# Shaping a minibinder against a CENP-V/GFA domain protein

The starting design is a 75-residue helical minibinder, and its target is a CENP-V/GFA domain-containing protein from Alphaproteobacteria. Every structure and binding effect here is computed, not measured.

Target: MADARCSCGALRLMLSEPAKLVVACHCLDCQRRTGAPFGVGAFYPVDAVAISGTSKEFTREAASGGKVHTYFCPSCGSSVYWKADNLPSFVGVAVGAMADPKFPAPARSVFEQSKHDWVQIEGAEHFQQSSAAKNSN

Starting design: GSESRRRLMERLTDIAIELGASGELNDDEFIDLIVAVQQYGASRSEILEMAREVFRELMGRDISDETLDRLARRL

A model of the two together, with the target as the first chain:
């Protein structure tokens, strides 16, 4: 069982199963959203996620029309998890919110067309765009 | 073989989770993803069964007859 939390601890997730998938995403939206050179998300079945504390929602619309609901702590601002209308059975969790250097590495590194040159994601499959595309590095 | 199918199902599900989590998995994208399975020699009935299974895992509900019919017309 793992746990994720915002910087101040007021918003917490208890994760009762291993992540189904861990992905590093280098798209510019993930860079802006996280304030880091790339985002890393872990995806869990909704039934494996127990959420406590208060969150505030920001909703965006993706290019293909799907809505993504991101949840952040109103006290400290940390973005911890998100849900997508197109994926109701899963919750995305920010790997940084685990604050665990032994957390499993990403299986996929996507949108590397906008990856910083000095960043390397060791061991992952690499994609210039999404992993659905035929792109490769 | 059953191992090949299992690995393909896992890969399809993982790709769909990535797309869905970013808001990029509508019915058209789901259909396109599944149609690509033809290149691996799966039969029409196997592909339709795979689509039902993957969709249920992702959405927590059955794929609609309309979407399944649209997929079937692409096969």
């Amino acid at each position: 069982m793992a746990d994720a939390r915002c910087s101040c601890g007021a918003l917490r997730l208890m994760l009762s199963e291993p992540a189904k998938l861990v992905v590093a995403c280098h798209c510019l939206d993930c860079q802006r959203r996280t304030g880091a050179p790339f985002g890393v998300g872990a995806f869990y079945p909704v039934d494996a996620v127990a959420i406590s504390g208060t969150s505030k929602e920001f909703t965006r619309e993706a290019a293909s029309g799907g809505k993504v609901h991101t949840y952040f702590c109103p006290s400290c601002g940390s973005s911890v998890y998100w849900k997508a209308d197109n994926l109701p059975s899963f919750v995305g969790v920010a790997v940084g919110a685990m604050a665990d250097p032994k957390f499993p590495a990403p299986a996929r590194s996507v949108f590397e067309q906008s990856k910083h040159d000095w960043v390397q994601i060791e061991g992952a499959e690499h994609f210039q765009q999404s992993s659905a595309a035929k792109n490769s590095n | 073989g059953s191992e090949s199918r299992r690995r393909l199902m896992e890969r399809l599900t993982d790709i769909a989770i990535e797309l869905g989590a970013s808001g990029e998995l509508n019915d058209d994208e789901f259909i396109d993803l599944i149609v690509a399975v033809q290149q691996y020699g799966a039969s029409r009935s196997e592909i339709l069964e795979m689509a039902r299974e993957v969709f249920r895992e992702l959405m927590g509900r059955d794929i609609s007859d309309e979407t399944l019919d649209r997929l079937a017309r692409r096969l």

Binder helix 1 lies across the target's strands. Its Ile17 and Ala21 rest on target Phe43, Asp14 pairs with target Lys20 and Arg108, and Glu18 hydrogen-bonds to target Ser131. The following loop meets target Ala62 to Gly66, while the end of helix 3 lies along target Leu87 to Ser89.

Each design changes the running best, initially this starting design, and is compared with it. Residues belong to the binder unless assigned to the target.

## Helix 1 and its neighbours

Problem: Are A16S and I17F together expected to enhance or reduce affinity?

Solution: They are expected to reduce it greatly. The complex cannot be modelled with confidence. Ile17 fits among target Lys20, Leu21, Phe43 and Phe90, where a ring may be too bulky, though Ser16 could also unsettle the helix.

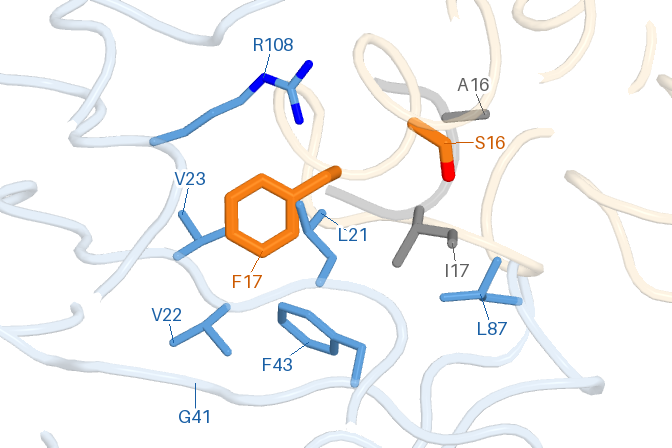
I17F and A16S overlaid on the earlier pose near target Leu21, Phe43 and Leu87, with old side chains gray, new ones orange and target residues blue. Throughout, dashed lines are the polar contacts of just the one model drawn; the description keeps to bonds found in a majority of the models.

Problem: Do S22Q and L33I affect how the binder binds?

Solution: They seem to: predicted binding weakens sharply. Gln22, in helix 1, stretches toward target Cys25 and Cys30 without gripping them, and Glu18 loses its packing against target Ser130. Ile33, in helix 2, only grazes the target. Crowding at position 22 is one possible cause.

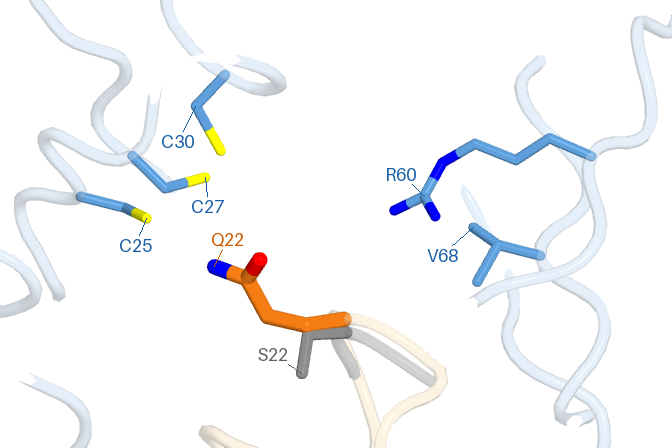
S22Q near target Cys25, Cys30, Arg60 and Val68.

Problem: With I15T, S22D and M59Q, is predicted binding increased, decreased or unchanged?

Solution: Increased, and this design becomes the running best. Thr15 trades packing on target Ser131 for a hydrogen bond to target Arg108. Gln59, in helix 3, keeps methionine's contact with target Pro88 and adds a hydrogen bond to the target's Asn86 backbone. Asp22 lies loosely near target Arg60, and Glu29 now bonds to target Ser64. Polar partners plausibly suit these edges, but no change can be credited alone.

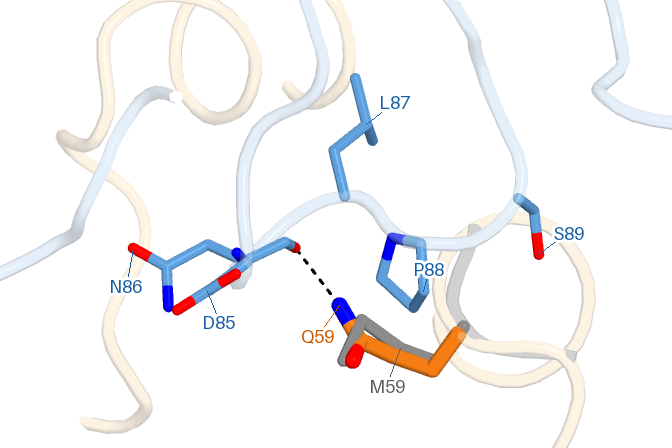
M59Q beside target Asn86, Leu87 and Pro88.

## The loop after helix 1 and its flanks

Problem: Are L25I and Q39A predicted to strengthen or weaken binding?

Solution: They are predicted to weaken it considerably. Ile25 gains a backbone hydrogen bond to target Asn86, but Gly23, Glu24 and Glu29 give up contacts with target Gly66, Ala62 and Ser64, respectively. The loop appears to shift. Ala39, in helix 2, loses only a faint contact.

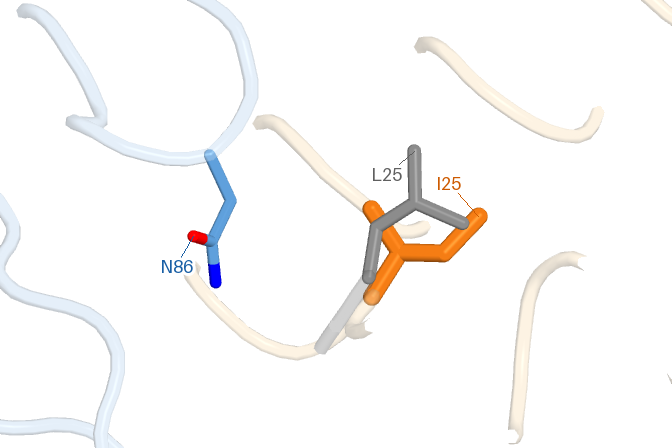
L25I beside target Asn86.

Problem: Do R11Y, L19V and Q59M make this a weaker binder?

Solution: No, predicted binding is about the same, so the running best stays. Tyr11 gives up the salt bridge to target Glu125 but packs on target Arg108, which arginine would repel. Val19 loosens contact with target Ala132, and Met59 replaces a hydrogen bond with packing. Gains and losses may cancel.

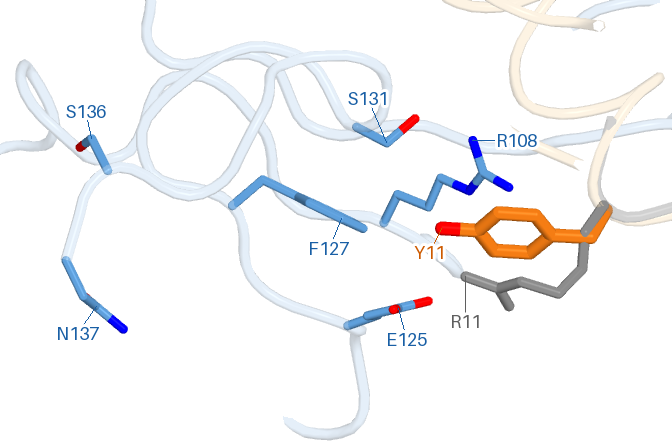
R11Y near target Arg108, Glu125 and Phe127.

Problem: Should we expect E10D, E24G and Y40E to enhance or reduce affinity?

Solution: Neither is expected, and the changes are set aside. Positions 10 and 40 hardly engage the target. Gly24 loses glutamate's contacts with target Ala62 to Ser64, but its backbone bonds to target Asn86, and Asp22 pairs with target Arg60, perhaps compensating.

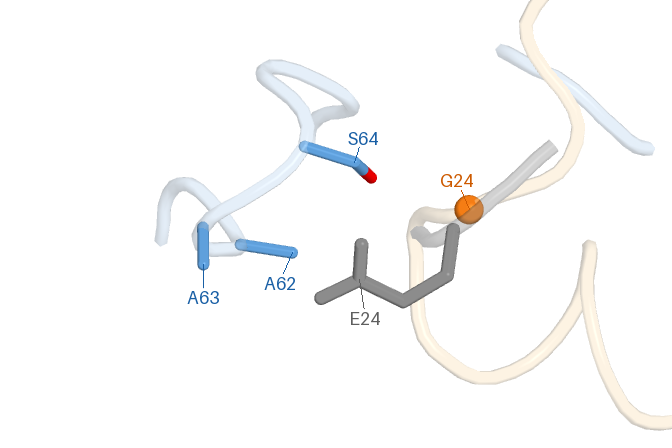
E24G beside target Ala62, Ala63 and Ser64.

Problem: Do L25A and Q59S affect binding?

Solution: Apparently so: predicted binding falls steeply. Ser59 seems too short to maintain glutamine's bond to target Asn86 or its packing on target Pro88. Ala25 makes a backbone bond to target Asn86, yet removing leucine's bulk may leave the loop poorly supported.

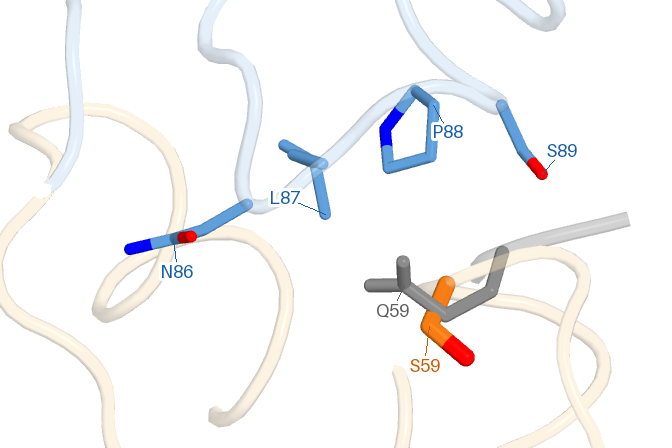
Q59S beside target Asn86 and Pro88.

Problem: How would you classify predicted binding with E18P, A21V and E29I: increased, decreased or unchanged?

Solution: Greatly decreased. No reliable bound arrangement emerges. Proline tends to break helices and cannot reproduce Glu18's bonds to target Arg108 and Ser131. Val21 adds bulk where alanine meets target Phe43, and Ile29 cannot offer a side-chain bond to target Ser64. Any could contribute.

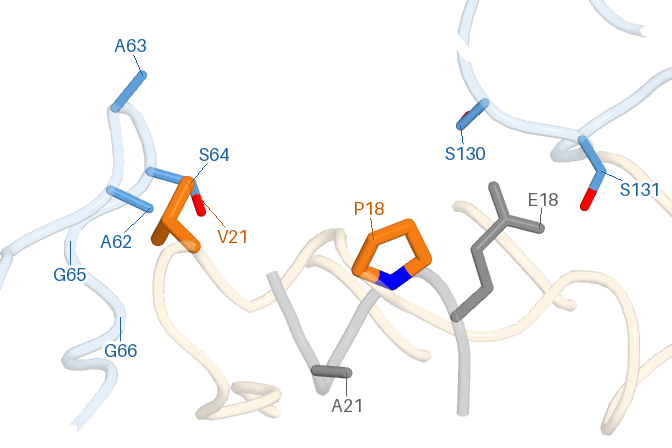
E18P and A21V overlaid on the earlier pose, with target Ala62 to Gly66, Ser130 and Ser131.

## The end of helix 3 and other contact sites

Problem: Is the design with R11K and L58F predicted to bind more strongly or more weakly?

Solution: Much more weakly, by prediction. Lys11 loses the salt bridge to target Glu125. Phe58 still contacts target Leu87 but forfeits the backbone hydrogen bonds to target Ser89, suggesting that the ring pushes the chains apart.

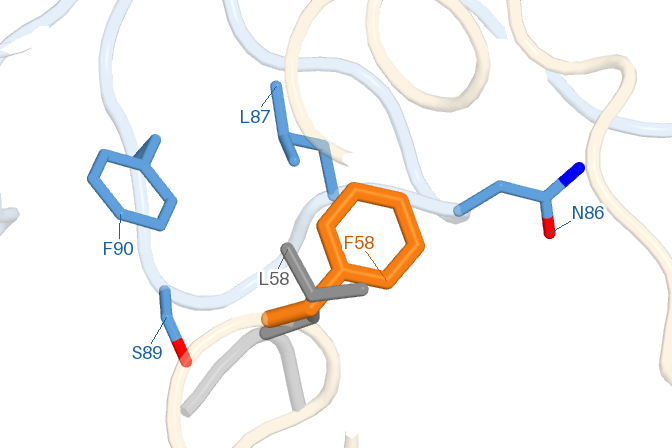
L58F near target Leu87, Ser89 and Phe90.

Problem: Do T13A, E57D and L58Y make this a weaker binder?

Solution: Yes, weaker in the model. Tyr58, like phenylalanine, keeps target Leu87 but loses the bonds to target Ser89, as does Asp57. Ala13 sheds only a passing contact with target Lys20. Again a ring accompanies lost backbone pairing.

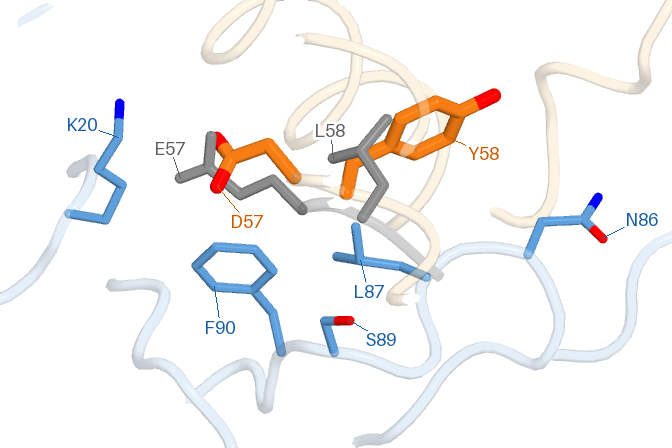
L58Y and E57D near target Leu87, Ser89 and Phe90.

Problem: Are E24Y and Q59T expected to enhance or reduce affinity?

Solution: They are expected to reduce it. Tyr24 and Thr59 keep their packing but lose hydrogen bonds, to target Ala63 and Ser64 and to target Asn86, respectively. Since glycine at 24 and methionine at 59 appear tolerable, shape may matter more than those bonds.

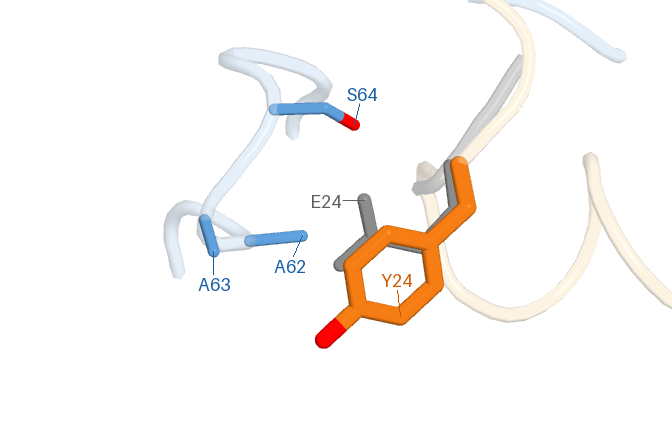
E24Y beside target Ala62, Ala63 and Ser64.

## Helix 1 and the surrounding interface

Problem: Do L19E and Y40G affect binding?

Solution: They seem to: predicted binding weakens. Glu19 keeps target Ala132 and adds a hydrogen bond to target Ser130, while position 40 stays clear of the target. The contacts do not explain the decline, although glycine could destabilize helix 2.

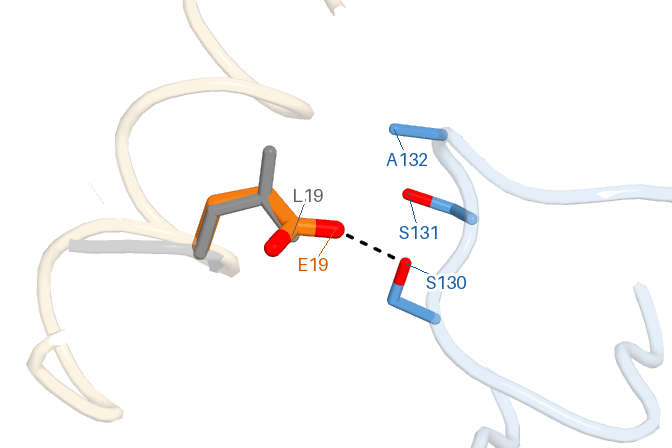
L19E beside target Ser130, Ser131 and Ala132.

Problem: With D14M, T15Q and G60R, is predicted binding increased, decreased or unchanged?

Solution: Decreased, by a wide margin. Met14 loses the salt bridge to target Lys20, and Gln15 the hydrogen bond to target Arg108. Arg60, just past helix 3, pairs with target Asp47 but loses glycine's backbone bond to target Ser89. The new pairing seems not to repay these losses.

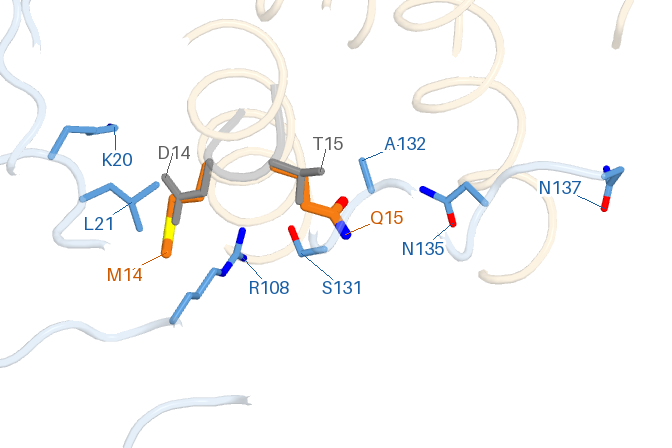
T15Q and D14M near target Lys20, Leu21 and Arg108.

Problem: Are L19V, D22Q and Q59M predicted to strengthen or weaken binding?

Solution: They are predicted to weaken it markedly. Val19 and Gln22 only brush the target, with Gln22 drifting from target Arg60 toward target Cys25, and Met59 disengages. Val19 and Met59 were tolerated alongside Tyr11, so suspicion falls on glutamine at 22 again.

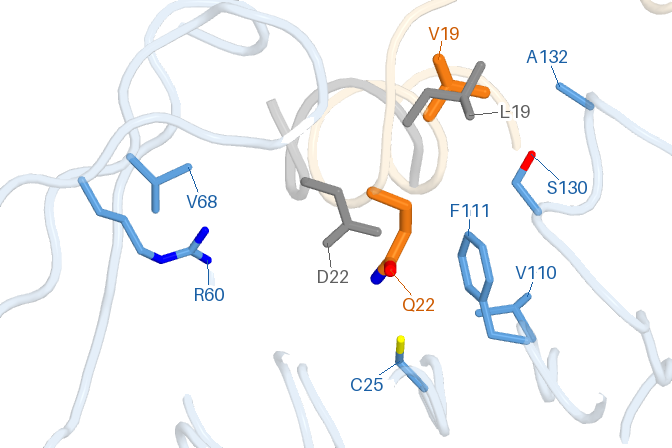
D22Q and L19V near target Cys25, Arg60, Phe111 and Ala132.

Problem: Do E18H and Y40T make this a weaker binder?

Solution: Yes, it is predicted to be weaker. His18 hydrogen-bonds to target Arg108 and packs on target Phe127, but loses the salt bridge and the bonds to target Ser131. Thr40 makes no lasting contact, so the missing carboxylate is the likelier cause.

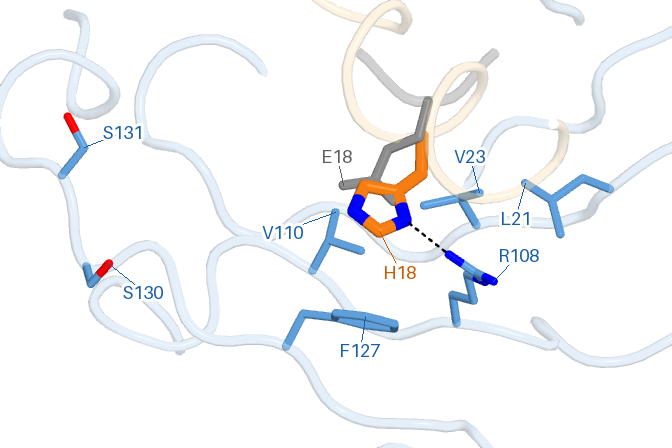
E18H near target Arg108, Val110, Phe127 and Ser131.

Problem: Are D14Y, E18Y and L25F expected to enhance or reduce affinity?

Solution: A large reduction is expected. The model finds no trustworthy placement for the binder. Rings replace the acids facing target Lys20 and Arg108, and another enters the loop, so both lost charge pairing and crowding are plausible.

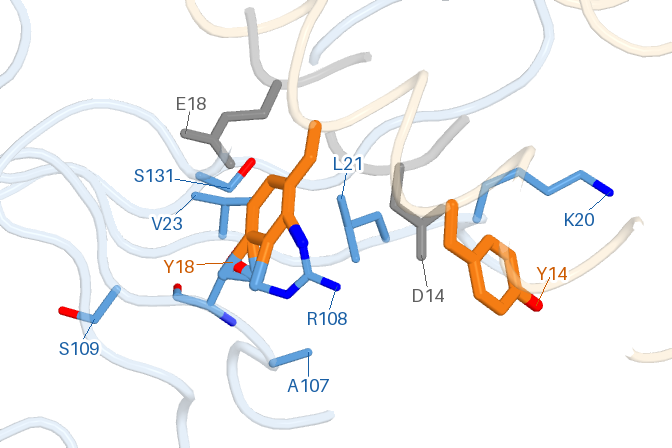
E18Y and D14Y overlaid on the earlier pose near target Lys20, Arg108 and Ser131.

Problem: Do L19V and L58T affect binding?

Solution: They seem to: predicted binding improves, and both changes are kept. Thr58 preserves the packing on target Leu87 and the backbone bonds to target Ser89 that the rings lost. Val19 touches target Ala132 more lightly than leucine does. A compact residue may suit position 58, but the contacts do not explain the gain, and neither change is tested alone.

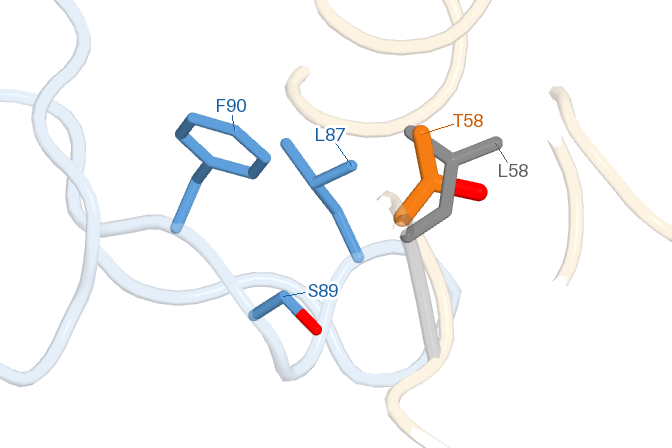
L58T beside target Leu87, Ser89 and Phe90.

## What the target wants

The best design overall carries I15T, L19V, S22D, L58T and M59Q. It is predicted to bind better than the start, with a confidently modelled interface.

Final design: GSESRRRLMERLTDTAIEVGADGELNDDEFIDLIVAVQQYGASRSEILEMAREVFRETQGRDISDETLDRLARRL

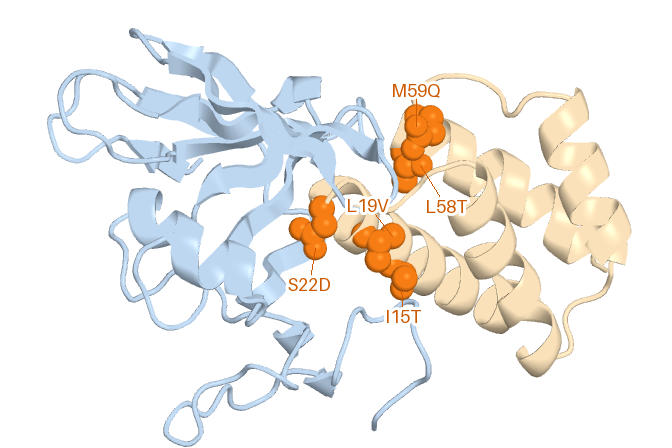
The final complex, with the target pale blue, the binder pale orange and side chains that differ from the start as orange spheres.

The predictions favor a helix 1 with modest nonpolar side chains, Ile17 and Ala21, against target Phe43. Around them belong acids at 14 and 18, facing target Lys20 and Arg108, and a small hydrogen-bonding residue at 15. They favor a short side chain at 22 and leucine at 25, with Gly23 bonding to target Ser64 and Gly66. Positions 11 and 24 allow some substitution.

At the end of helix 3, they favor backbone bonding to target Ser89, with a nonaromatic residue at 58, a long, unbranched one such as glutamine at 59, and glycine at 60.

They disfavor rings at 17 and 58, glutamine at 22, serine or threonine at 59, and removal of the acids at 14 and 18. Because every design combines changes, these preferences remain inferences.